# Substitutions in a minibinder against ubiquitin-conjugating enzyme E2 W

The target is ubiquitin-conjugating enzyme E2 W.

Target sequence: MASMQKRLQKELLALQNDPPPGMTLNEKSVQNSITQWIVDMEGAPGTLYEGEKFQLLFKFSSRYPFDSPQVMFTGDNIPVHPHVYSNGHICLSILTEDWSPALSVQSVCLSIISMLSSCKEKMIHVDATIVNLVAEDSPTEKMSTLIIQSLNFNF

Starting binder sequence: MRVVSVEARRLSEDTAEVFIVLEGVEPGTPVEVENDGLLGPPRFFPYEDEDEPVLEILFRARLPPPQ

All structures and outcomes here are computed predictions, and none has been checked by experiment.

## Binder strand 3 and its neighbors

The first trial is V33F, in binder strand 3, where the valine only grazes target V126. The calculation disfavors it, so the starting design remains the incumbent, or running best. The variant has no reliable placement on the target. Binder residues 32 and 34 pair their backbones with the target, and a phenyl ring between them may be too bulky.

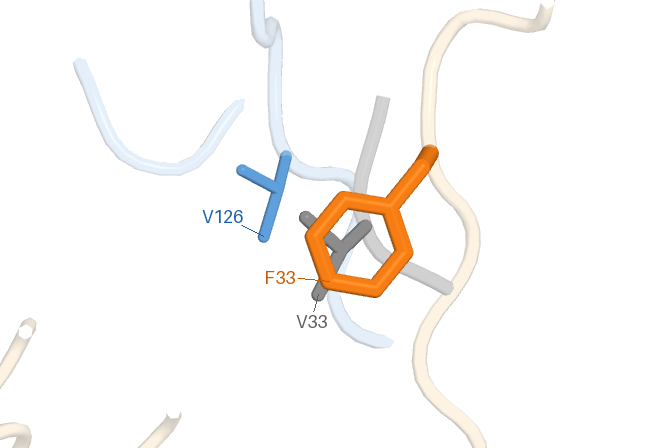
V33F beside target V126, with the old side chain in gray, the new one in orange and target residues in blue. Dashes in these pictures mark polar contacts in a single prediction; a bond that most other predictions lack is treated as absent in the text.

Next come V18G, E32Q and E34D together. Binder V18, in strand 2, rests against target I130. Binder E32 makes backbone hydrogen bonds to target I124 and V126, and E34 to V126 and A128, while both contact target H125. This set is favored by the calculation and becomes the incumbent.

The binder shifts but keeps that backbone pairing. D34 holds the hydrogen bond to target H125 and adds one to Y85, while G18 gives up target I130 and just reaches V131. The shorter acid may suit this polar pair, and losing the valine may let the sheet settle differently, but the effects cannot be separated.

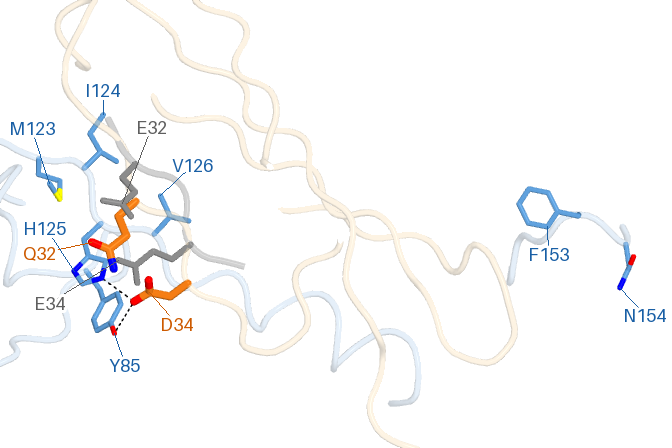
E34D and E32Q with nearby target residues, including Y85, I124, H125 and V126.

I20T, V25T and L55I follow. Binder I20 brushes target V126, while loop residue V25 leans on target I124, which binder L55 also grazes. The calculation strongly disfavors the combination, and no dependable complex emerges. The threonines put hydroxyls into a greasy region, a plausible cost, though the altered branching at 55 could also matter.

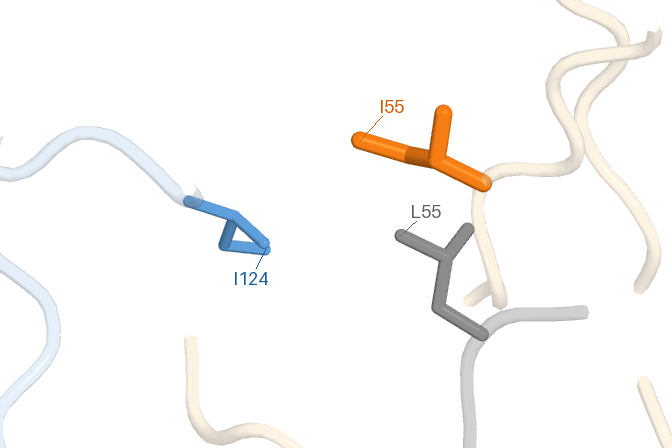
L55I near target I124, with the variant overlaid on the earlier design's pose.

S5K is paired with D34P. Binder S5 has no lasting target contact, whereas D34 hydrogen-bonds to target Y85 and H125 and pairs with the backbone of V126 and A128. The pair is heavily disfavored, leaving the binding mode uncertain. Proline is the likelier cause, since it has neither the carboxylate nor the backbone NH needed for this network.

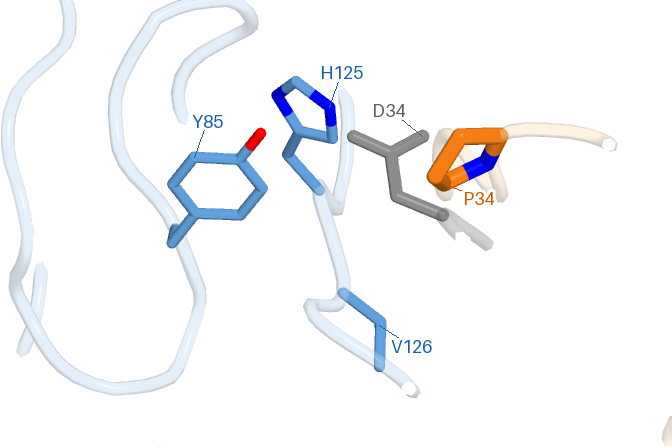
D34P by target Y85, H125 and V126, with the variant superimposed on the earlier pose.

## The binder's sheet, from strand 1 to strand 5

E7Q removes a charge from binder strand 1, where the glutamate lightly touches target K142, M143 and L146. The calculation is indifferent, and the incumbent stays. Q7 finds no consistent partner, suggesting that those glancing contacts contribute little.

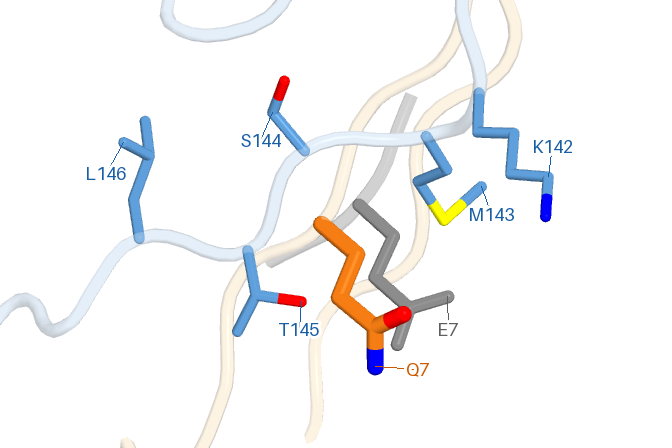
E7Q alongside target residues K142 through L146.

V25L and A61K enlarge two binder side chains, the first lying against target I124 and the second, in strand 5, skimming target V131. The result is neither favored nor disfavored, so neither substitution is kept. L25 additionally reaches target V80, K61 hydrogen-bonds to target N132, and binder strand 1 gains backbone bonds to target S144, L146 and I148. However, binder T29 loses its hold on target K122 through I124, which may offset the gains.

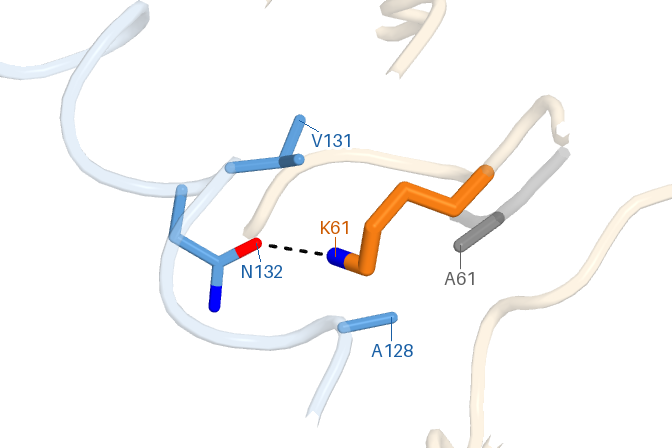
A61K with target A128, V131 and N132.

With A16L and I57R, the old binder residues make only faint contacts, A16 with target V131 and I57 with target V126. This variant is sharply disfavored by the calculation and cannot be placed with confidence. Leucine may overfill the alanine's space, or arginine may bring a charge into a nonpolar layer.

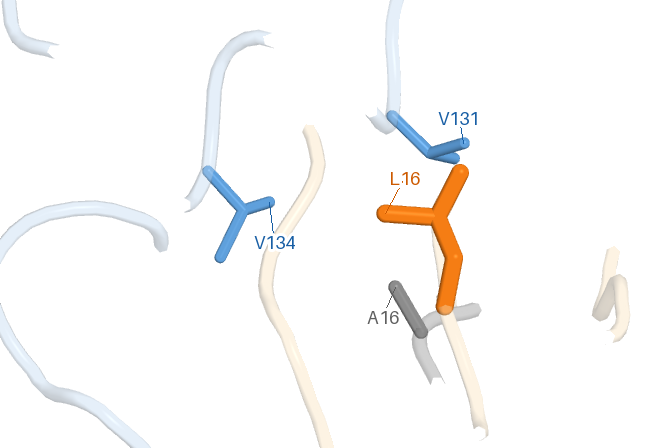
A16L near target V131 and V134, with the variant laid over the earlier pose.

F19R replaces a residue in binder strand 2 that has no regular contact with the target. The calculation favors it, and R19 joins the incumbent. The arginine has no regular contact either, and binder T29 loses touch with target K122, so the contacts do not explain the gain. Position 19 probably faces outward, where a charged side chain may suit the fold better than an exposed ring.

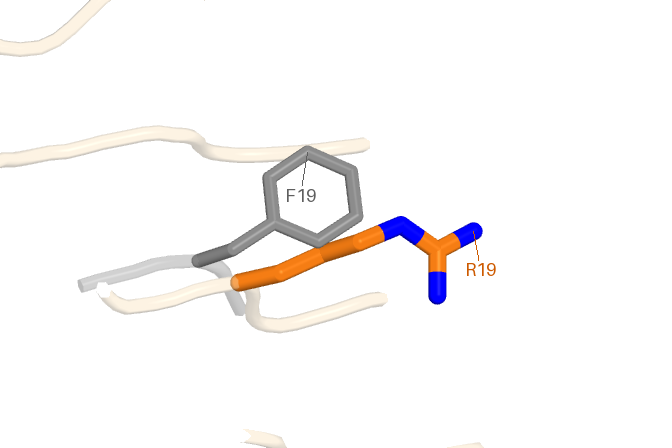
F19R, with no target residue close enough to draw.

## The binder's N-terminus and the region around target I124

M1R comes with F59Y. Binder M1 hydrogen-bonds through its backbone to target N77 and I78 and nestles among I78, V80 and S86. Binder F59, in strand 5, covers target A128 and V131. The pair is strongly disfavored, with no trustworthy pose. Both substitutions add polarity to largely nonpolar contacts, so either could be responsible.

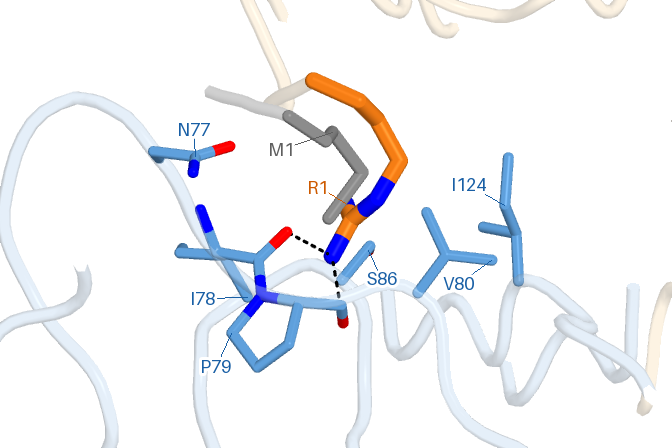
M1R with target N77, I78, P79, V80, S86 and I124.

M1Y changes the same methionine, this time with P30E. Binder P30, in the loop before strand 3, sits against target M123 and makes a backbone bond to I124. Here too the calculation disfavors the variant by a wide margin, and its placement is unresolved. Losing proline may loosen the approach to the paired strand, or tyrosine may fit the methionine's site poorly.

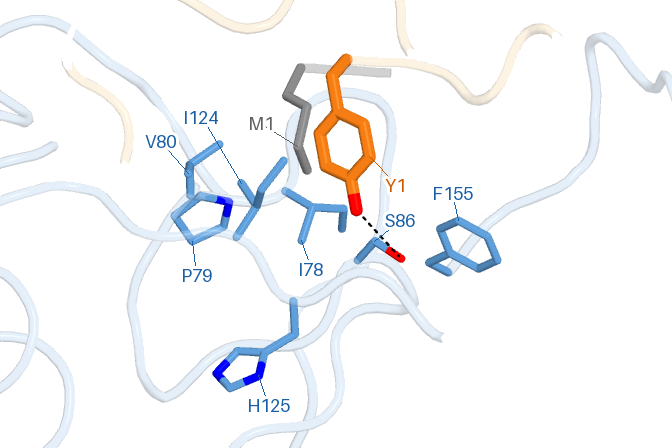
M1Y among target residues including I78, V80, S86 and I124.

L22I moves the branch point of a side chain in binder strand 2 that grazes target S86, I124 and V126. It makes no appreciable difference and is not adopted. I22 keeps the same light contacts, so either isomer appears to fit. Contacts gained elsewhere, including binder T29 with target K122, bring no clear benefit.

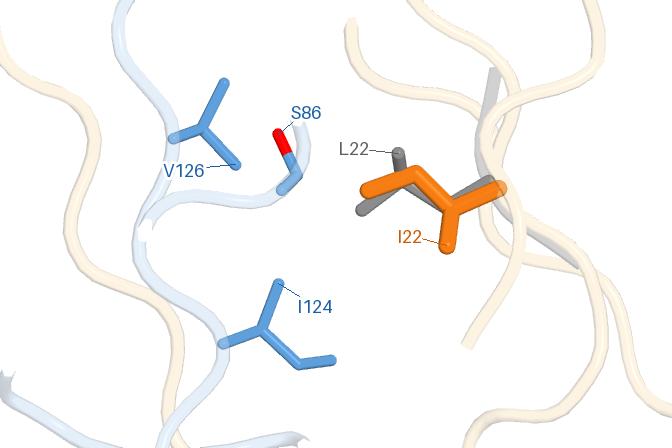
L22I facing target S86, I124 and V126.

P30Y and N35Q alter the loops at both ends of binder strand 3. P30 contacts target M123 and I124, while N35 hydrogen-bonds to the backbone of target A128 and touches A128 and T129. The calculation comes out strongly against the pair.

Y30 retains the proline's contacts, but the binder shifts, and its V25 and T29 leave target I124. Q35 trades the bond to target A128 for one to N132. The longer amide, the lost proline or both may disturb the strand's seating.

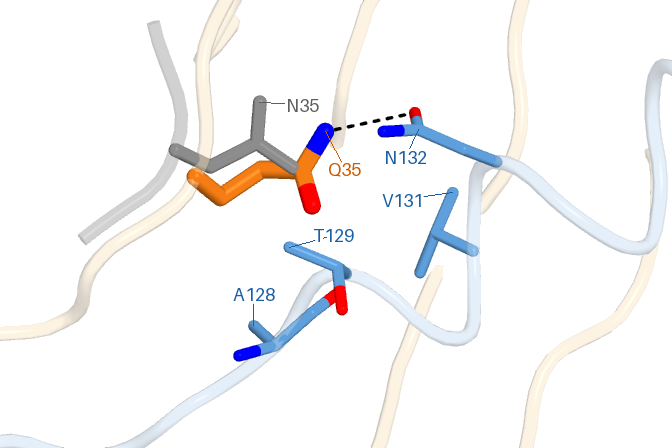
N35Q with target A128, T129, V131 and N132.

## Binder strand 1 and the chain ends

R2Y and R10F replace two arginines in binder strand 1. R2 brushes target D76, and R10 hydrogen-bonds to the backbone of target S138. The aromatic pair is disfavored. Y2 lies against target D76 and F10 against Q149, but in the shifted pose binder D34 and N35 lose their bonds to target A128. D34 also sits near the like-charged target D127. The new contacts probably fail to repay this damage at the end of strand 3.

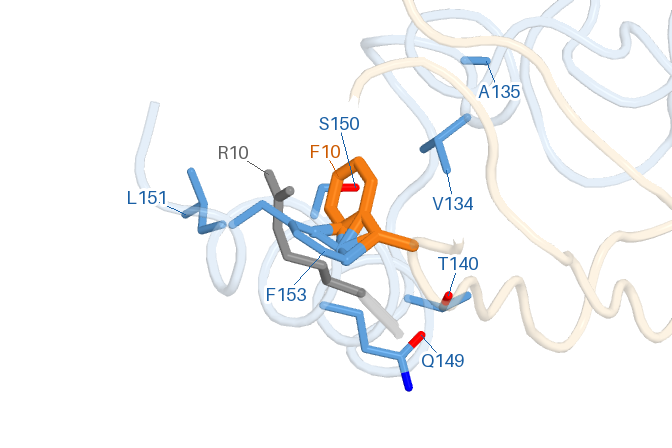
R10F with surrounding target residues, including V134, A135, Q149 and L151.

M1Y returns alongside E13S. Binder M1 occupies its site by target I78, V80 and S86, and loop residue E13 just reaches target E141. The calculation heavily disfavors this combination. Y1 keeps the backbone bonds and adds contacts with target P79 and I124, S13 has no stable partner, and binder D34 loses its hydrogen bond to target Y85. The ring may disturb that neighboring network. Every variant replacing M1 fares much worse, although each carries another substitution.

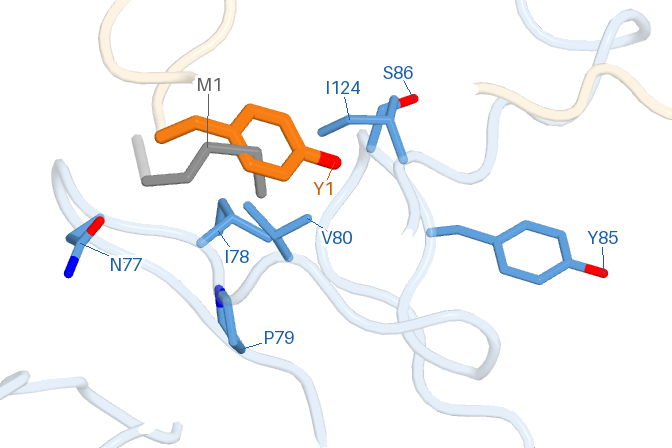
M1Y beside target N77, I78, P79, V80, Y85, S86 and I124.

R2K, E7M and L63Y each replace a binder residue with marginal contacts: R2 with target D76, E7 with L146 and I147, and L63, in the C-terminal loop, with V131 and N132. The trio is disfavored by the calculation. K2 forms a salt bridge with target D76, M7 grazes I148 and Y63 meets I130. Yet the binder moves, and its D34 and N35 again let go of target A128, which likely outweighs the salt bridge.

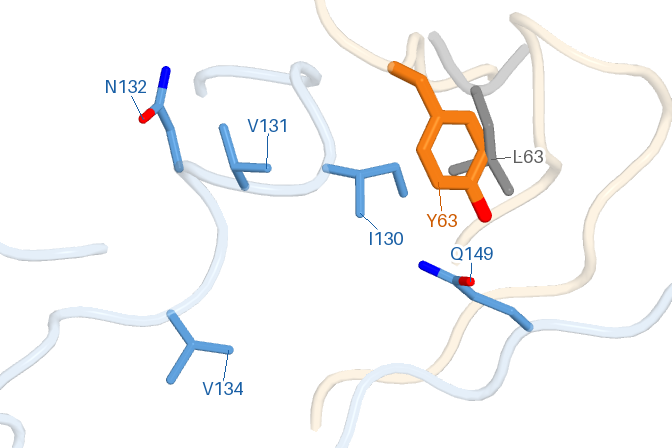
L63Y with target I130, V131, N132, V134 and Q149.

L11N changes a residue in binder strand 1 that makes no persistent target contact. The calculation disfavors it. N11 also stays clear of the target, so the contacts offer no explanation, though asparagine's weaker preference for strands may play a part.

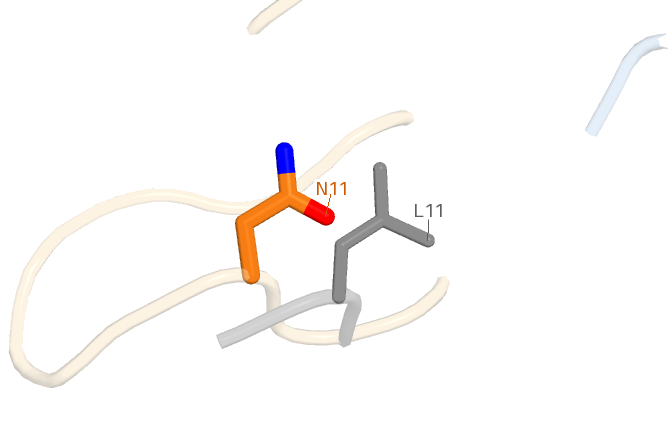
L11N, with the old binder overlaid on the new pose and no target residue near enough to show.

R10A is combined with L22I. Binder R10 hydrogen-bonds to the backbone of target S138, and L22 skims target S86, I124 and V126. The calculation favors the pair, and both enter the incumbent. A10 gives up the hydrogen bond and lightly touches target L146, while I22 keeps the leucine's contacts. Binder A8 now meets target L146, and binder P64 regains target I130.

Since L22I alone changes little, R10A is the probable source of the gain, perhaps with help from I22. A small side chain may let strand 1 settle against target L146, whereas the variant with bulky F10 shifts unfavorably.

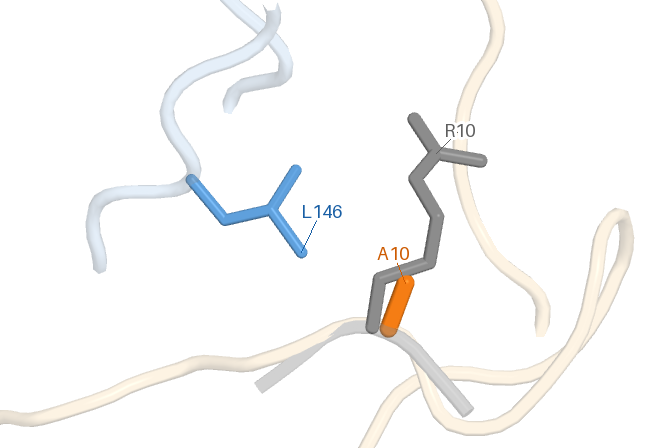
R10A next to target L146, with the old binder superimposed on the new pose.

## The whole interface

The best design overall carries R10A, V18G, F19R, L22I, E32Q and E34D. The calculation strongly favors it over the start and models its interface with confidence.

Final binder sequence: MRVVSVEARALSEDTAEGRIVIEGVEPGTPVQVDNDGLLGPPRFFPYEDEDEPVLEILFRARLPPPQ

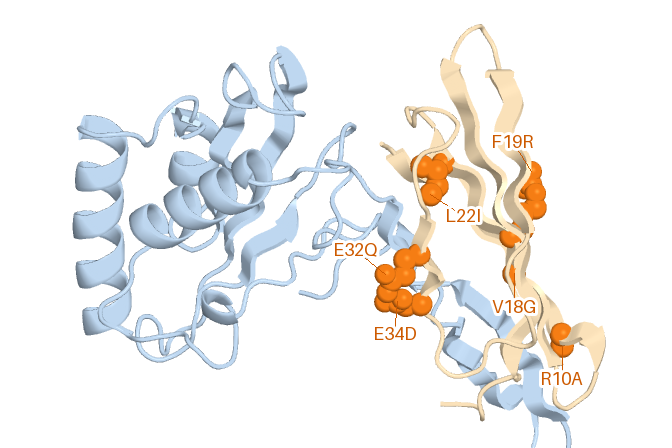
The final complex, with the target in pale blue, the binder in pale orange and side chains that differ from the start as orange spheres.

Above all, the predictions favor backbone pairing of binder P30, Q32 and D34 with target I124, V126 and A128. Short polar side chains suit the end of this strand, with binder D34 reaching target Y85 and H125, and binder N35 bonding to the backbone of target A128.

Around that pairing, they favor modestly sized, mostly nonpolar contacts. Binder M1 fits by target I78, V80 and S86, and binder V25, T29 and V31 cover target I124. Binder V3, V6, A8, I20 and F59 meet the surface formed by target A128, I130, L146, I148 and L151, while binder residues 63 to 67 extend the contact to target N132 and V134. Alanine suits binder position 10, and arginine suits 19, away from the target.

The predictions argue against a bulky ring at binder position 33 and asparagine at 11. Less certainly, because the substitutions come in groups, they discourage proline at 34, replacing M1 or P30, and adding polarity to the nonpolar face. Extra contacts at the edges appear to be a poor trade when they cost the hydrogen bonds to target Y85 or A128.